# Reading a minibinder's interface with an actinomycete carrier domain

The target is a carrier domain-containing protein from Actinomycetes, and the sequence used here may be a single domain of it. The site is a set of helices and their connecting loops, with a mixture of hydrophobic, polar and acidic side chains.

Target sequence: METPDVRAVVTGITAEVLGVDPAALHSTNALTDLPTFSSFRIVEIVERVEEELDTEVEASELTPDNLSRLDTLTALFERTLRTSGVPG

Starting design, a helical minibinder of 64 residues: SPPTLEELKAMVKTDEGAAIAWWNVMHYLRRIAAGKESEGERERLEREARELLEVIERYMKAKA

This is the structural model for those sequences.
């Protein structure tokens, strides 16, 4: 019905998976700098966001650059919804 | 034909190769979660996923 707030979803799930306060996550912070960062946790974040937004990220978009910061991860899911969630 | 573990690990020296490896890890973990693999197949998927994740993480940290 309403357009999802992608930034809020990504921020919340990222904070939960990485075990940090969502208020401590800024859009330009490198997730790779966080002490709890791991590639496994990035997979968890992606899977949970995909489930929440009912979408699936293209394989070619799972680049380190897209997955290493909150702002690039948010933009990735915004793009994904634009290409797959367009009302038909 | 699907790439071997060694081929996937070797691909993880570019962003494109890392993305392919990451997608394969997600696929392996989904298969494990579905619970339809034999015990031997599940053990292999877990090992391969762990090896790929280690290589991907090293690549990401080197780029940072």
């Amino acid at each position: 019905m309403e357009t999802p707030d992608v930034r809020a979803v990504v921020t919340g799930i990222t904070a939960e998976v990485l075990g940090v306060d969502p208020a401590a996550l800024h859009s330009t912070n490198a997730l790779t700098d966080l002490p709890t960062f791991s590639s496994f946790r990035i997979v968890e974040i992606v899977e949970r966001v995909e489930e929440e937004l009912d979408t699936e990220v293209e394989a070619s978009e799972l680049t380190p650059d897209n997955l290493s910061r909150l702002d690039t991860l948010t933009a990735l899911f915004e793009r994904t919804l634009r290409t797959s969630g367009v009302p038909g | 034909s699907p790439p071997t573990l060694e081929e996937l690990k070797a691909m993880v020296k570019t962003d494109e190769g890392a993305a392919i490896a990451w997608w394969n890890v997600m696929h392996y973990l989904r298969r494990i979660a579905a619970g339809k693999e034999s015990e031997g197949e599940r053990e292999r998927l877990e090992r391969e996923a762990r090896e790929l994740l280690e290589v991907i993480e090293r690549y990401m940290k080197a780029k940072a």

The structures and every effect on binding described here are computed, not measured. Each step makes one or more substitutions in the current lead, the best binder up to that point.

## 1. M26R

M26R, in helix 2, greatly improves predicted affinity and becomes the current lead. The methionine lies against target V43, V46 and L62, whereas the arginine forms salt bridges with target E47 and E50. This position seems to sit where a hydrophobic patch meets an acidic edge, and pairing with the acids is apparently worth more than the lost packing.

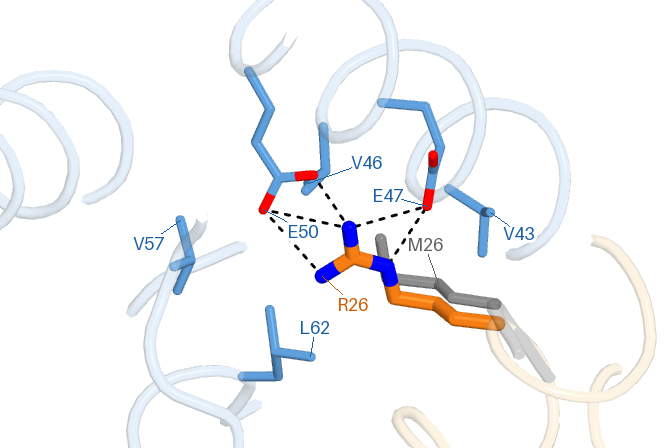
M26R, with the old side chain gray, the new one orange and target residues, including V43, E47, E50 and L62, blue. Here and below, any dashes link polar atoms that lie close in one sampled model; a bond that most other predictions lack is treated as absent in the text.

## 2. R30Y

The binder next receives R30Y, one turn along helix 2, and the outcome is a steep decline in predicted binding. R30 pairs with target E47, E50 and E56; with tyrosine, the binder cannot be placed reliably. Loss of the positive charge is the likely cause, and R30 stays.

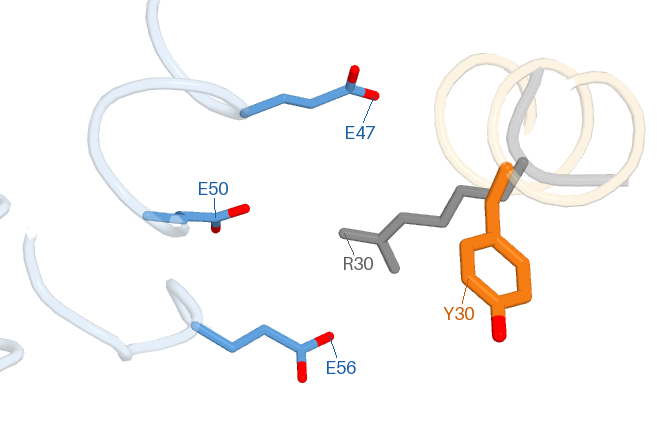
R30Y beside target E47, E50 and E56.

## 3. A19T

In the A19T variant, modelled binding is about as strong as in the current lead. On helix 2, threonine keeps alanine's contacts with target L62 and T63 and adds S60. Binder R26 now touches target L62, but both R26 and R30 lose their salt bridges to target E47. These changes may offset each other, and the substitution is not kept.

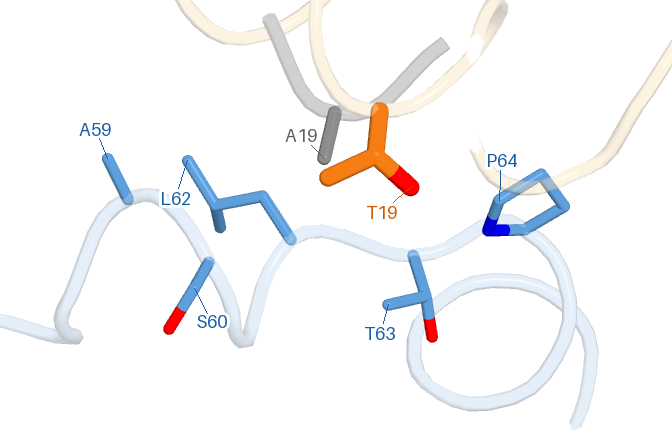
A19T with target S60, L62 and T63.

## 4. L53V/K61M

With L53V/K61M, both in helix 3, predicted binding worsens sharply, so neither is adopted. In the current lead, L53 rests on target S39 and F40 and makes a backbone hydrogen bond to S39, while K61 leans on target F37. The variant has no trustworthy bound arrangement. Valine is shorter than leucine and less comfortable in a helix, but either substitution could be responsible.

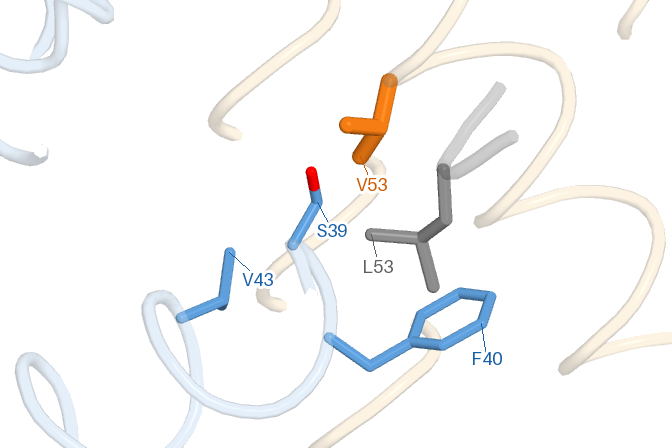
L53V with target S39, F40 and V43.

## 5. D15M/M60R

D15M/M60R, placed in the current lead, shifts predicted binding far in the unfavorable direction and is dropped. D15, on helix 2, touches target P64 and sits near the like-charged D65. M60, on helix 3, nestles among target T32, F37, P64, L67 and S68. A charge may be hard to accommodate there, but the variant gives no dependable complex and the effects cannot be separated.

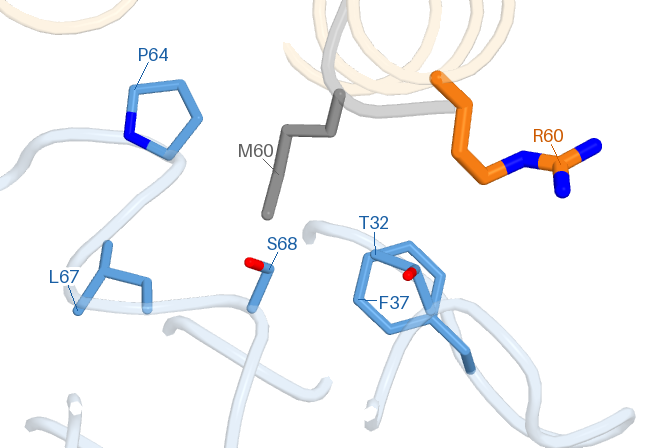
M60R, laid onto the earlier design's pose, among target T32, F37, P64, L67 and S68.

## 6. R26Y

R26Y greatly weakens predicted affinity, and the arginine stays. Tyrosine cannot replace this helix 2 residue's salt bridges to target E47 and E50, and the binder's placement becomes uncertain. Methionine and tyrosine both fall well short of arginine, which suggests that charge matters more here than hydrophobic bulk.

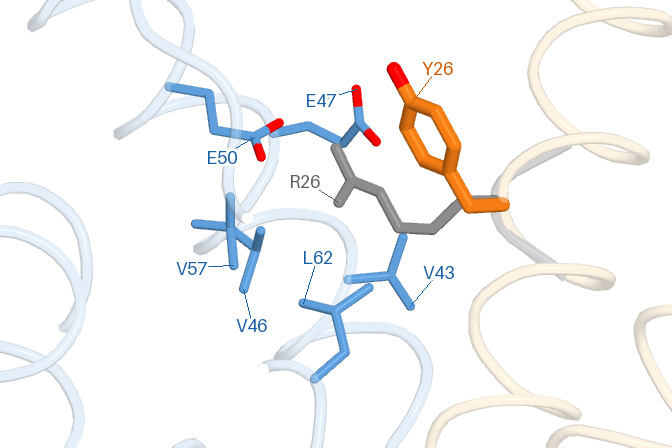
R26Y, superimposed on the earlier design's pose, near target V43, E47, E50 and L62.

## 7. D15Y

The change is D15Y, and the outcome is a large decline in computed binding. One might expect removing an acid near target D65 to help, and a ring to suit target P64, yet no convincing complex emerges. The contacts do not explain why. The current lead keeps its aspartate early in helix 2.

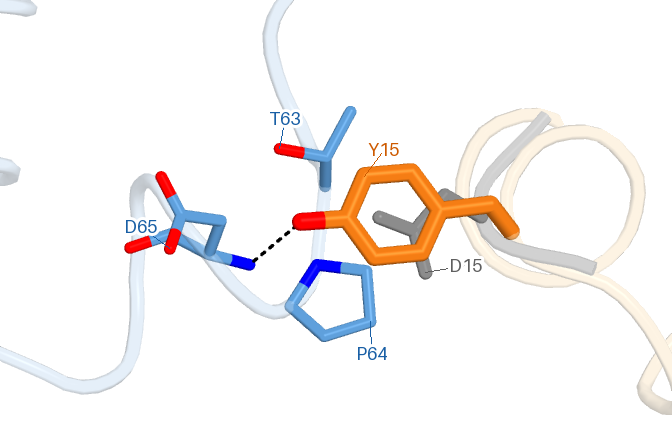
D15Y next to target T63, P64 and D65.

## 8. L53Q

In the L53Q variant, predicted binding is much weaker than in the current lead, which retains leucine. There is no reliable docking geometry to inspect. Glutamine suits a helix and could still make the backbone hydrogen bond to target S39, so the likelier loss is nonpolar packing against target S39 and F40. A need for leucine's shape at this point on helix 3 would also fit step 4.

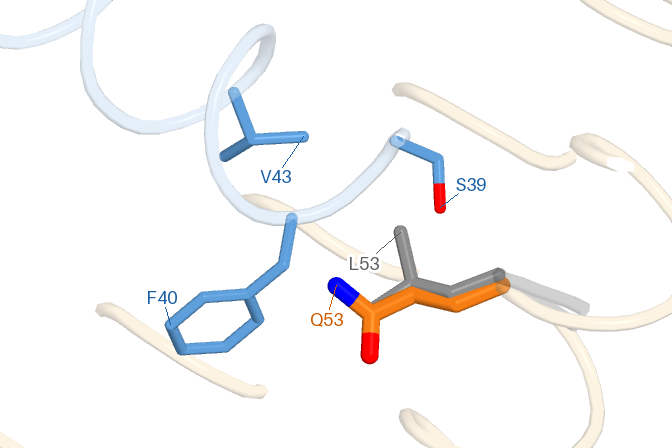
L53Q facing target S39, F40 and V43.

## 9. W22F

For W22F, predicted binding improves greatly, making this the current lead. The tryptophan on helix 2 lies against target S39, I42, V43, L62 and L67. Phenylalanine keeps the hydrophobic partners and gives up only the polar S39. The smaller ring may settle more easily into the patch in this particular design, though the contacts alone hardly account for so large a gain.

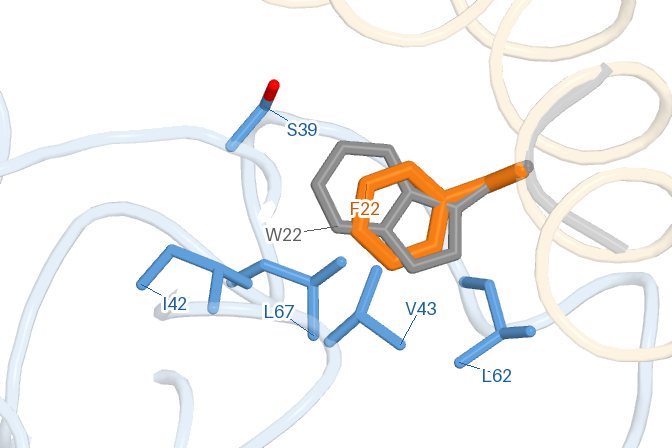
W22F against target S39, I42, V43, L62 and L67.

## 10. A19T

A19T, placed in the new current lead, shifts predicted binding unfavorably and is set aside. Threonine again adds target S60 to its contacts with L62 and T63, and binder R26 again reaches target L62. This time binder D15 loses touch with target T63, and binder E57 loses a hydrogen bond to target S39. A substitution that is neutral in one background can carry a cost in another, perhaps by nudging the whole binder.

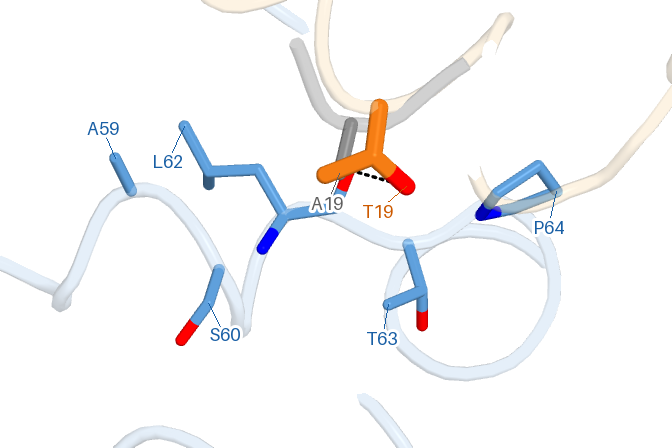
A19T alongside target A59, S60, L62, T63 and P64.

## 11. A18F/W23S

A18F/W23S, both on helix 2, greatly improves predicted affinity, and the pair is carried forward. Where A18 reaches only target P64, F18 spreads over L62, T63, P64 and L67. Position 23 retreats: tryptophan covers target E56, A59 and L62, while serine merely grazes A59 and L62.

Binder K61 and K63 gain contacts with target T32 and P64, respectively. Binder A19 leaves target L62 and T63, and binder R30 loses its salt bridge to target E56. The new ring is an attractive explanation, but this step alone cannot divide the credit.

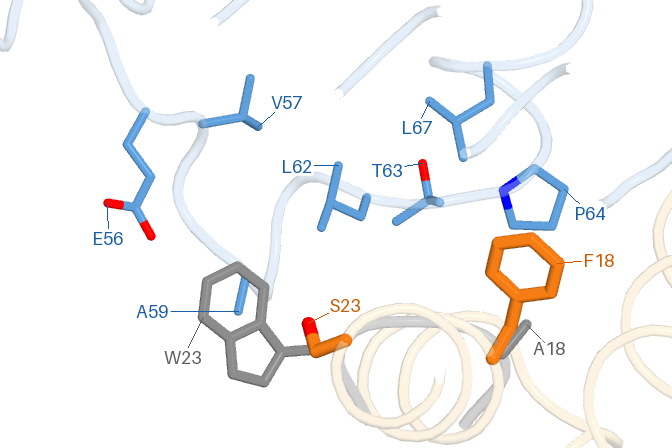
A18F/W23S with target E56, A59, L62, T63, P64 and L67.

## 12. E57L

E57L is introduced into helix 3, with essentially no change in predicted binding. Glutamate lies along target F37, S38 and S39, hydrogen bonding to both the backbone and side chain of S39. Leucine keeps only F37; meanwhile binder I56 gains target S39 and binder K61 loses target F37. The hydrogen bonds may do little more than repay the cost of taking glutamate out of water. The current lead keeps E57.

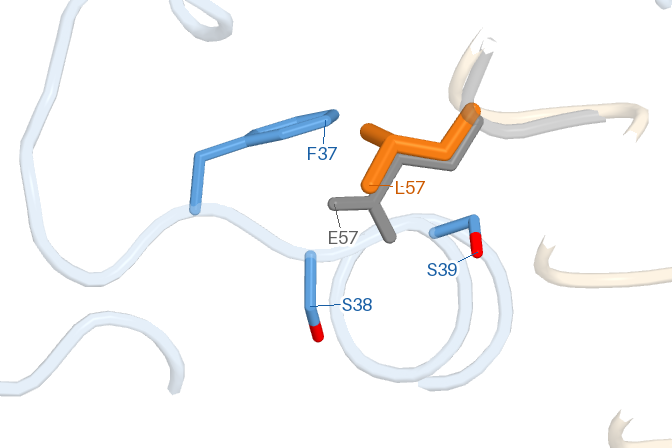
E57L beside target F37, S38 and S39.

## 13. D15Y/M60E

In the D15Y/M60E variant, modelled binding is far weaker than in the current lead, and the pair is discarded. Beforehand, D15 touches target P64 and M60 sits against target T32, F37 and L67; afterwards, no credible complex is obtained. Burying glutamate is plausibly costly, but D15Y is damaging by itself in step 7, so this says little about position 60.

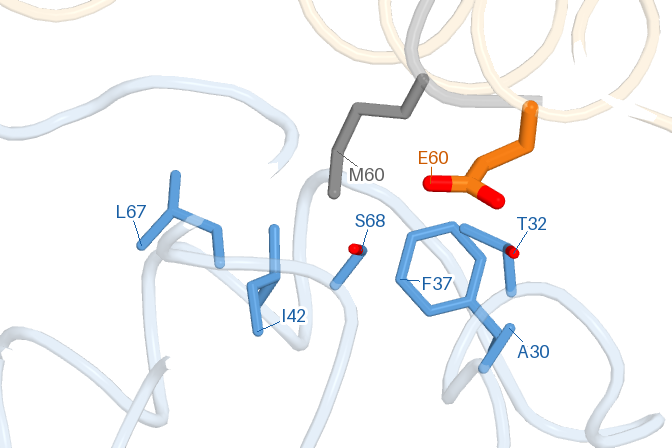
M60E, laid onto the earlier design's pose, near target T32, F37, I42 and L67.

## 14. F18A

With the reversion F18A, predicted binding worsens, so F18 stays. Alanine holds on to target P64 but cannot reach L62, T63 or L67. Binder A19 and R26 take up some of that surface, while binder D15 and K63 lose target P64 and binder K61 loses target T32. Because S23 remains, this isolates a contribution from the phenylalanine, probably through its broader packing. It does not settle whether W23S also helps.

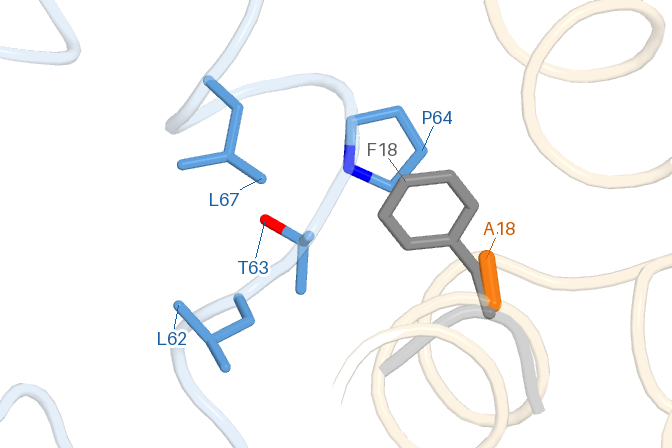
F18A over target L62, T63, P64 and L67.

## 15. V55P

V55P, placed in the current lead, leaves predicted binding about where it was and is not retained. Neither side chain at this helix 3 position makes lasting contact with the target, although binder F22 gains target V46 and binder M60 gains target I42. Proline usually strains a helix, so an unchanged interface prediction is no assurance of a stable fold.

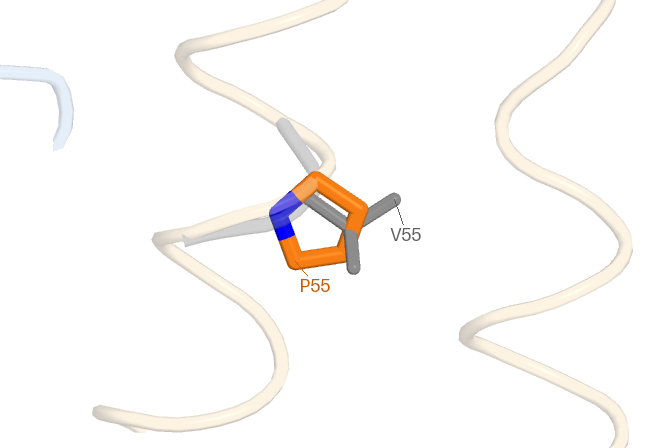
V55P, with no target residue close enough to be drawn.

## 16. F22W/A64N

F22W/A64N leaves predicted affinity roughly as it is, and the current lead stands. Tryptophan keeps the contacts with target I42, V43, L62 and L67 and adds V46. At the binder's C-terminal tip, asparagine turns a glancing contact with target T32 into a hydrogen bond. Elsewhere, binder M60 gains target I42, binder D15 leaves target P64 and D65, and binder R30 loses its salt bridge to target E50.

Step 9 would suggest a penalty for tryptophan. Either N64 compensates, or the larger ring is better tolerated alongside F18 and S23.

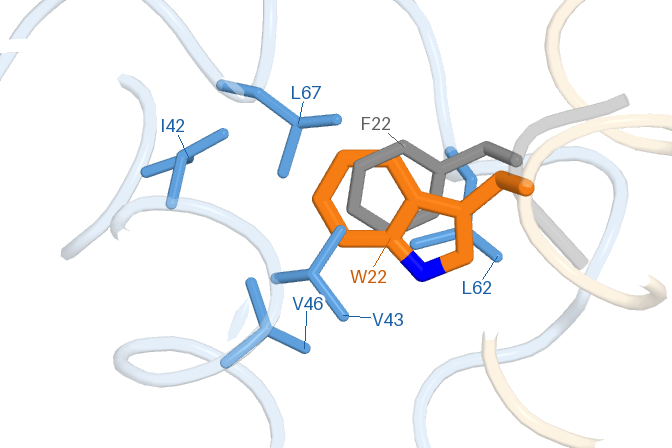
F22W against target I42, V43, V46, L62 and L67.

## 17. R26K

The binder receives R26K, and predicted binding shows no appreciable change. Lysine preserves the salt bridges from helix 2 to target E47 and E50 and also lies against E47 and L62. Binder F22 and V25 gain target V46 and V43, respectively, binder R30 regains its pairing with target E56, and binder K61 loses target T32. Set beside methionine and tyrosine, this points to positive charge as the requirement. R26 is retained.

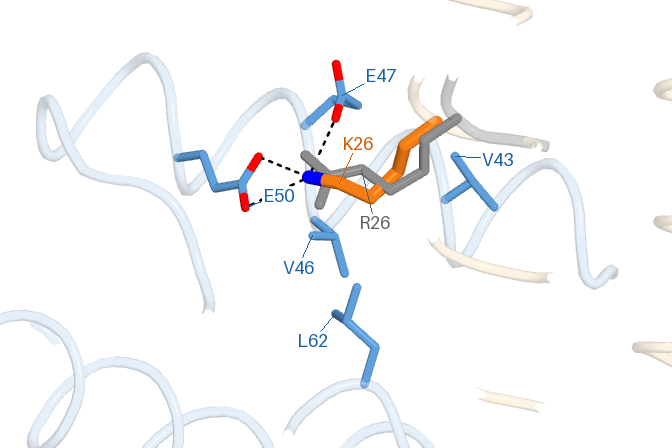
R26K with target V43, V46, E47, E50 and L62.

## The best design

The best design is the one from step 11. It carries A18F/W22F/W23S/M26R, has a confidently modelled interface and is predicted to bind far better than the start.

Final sequence: SPPTLEELKAMVKTDEGFAIAFSNVRHYLRRIAAGKESEGERERLEREARELLEVIERYMKAKA

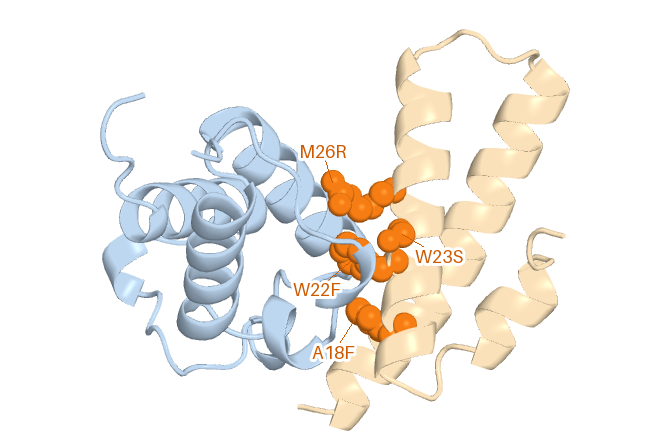
The whole final complex, with the target pale blue, the binder pale orange and the side chains that differ from the start as orange spheres.

## What this target wants

The predictions favor a helix 2 that offers aromatic rings to the hydrophobic patch and positive charges to its acidic edge. Binder F18 covers target L62, T63, P64 and L67, and binder F22 sits on target I42, V43, L62 and L67. Phenylalanine is the safer choice at 22, since tryptophan matches it only in company with other substitutions. Opposite target E47 and E50, the preference is for arginine or lysine at 26 and arginine at 30. Position 23 can be small.

On helix 3, the predictions favor leucine at 53 against target S39 and F40. Methionine at 60 is a prudent choice, although its charged replacements are seen only in paired substitutions. The hydrogen bonds of binder E57 appear replaceable.

The substitutions to avoid are tyrosine at 15, 26 or 30, glutamine at 53 and a return to alanine at 18. Threonine at 19 adds a contact, yet its predicted effect on binding is neutral at best.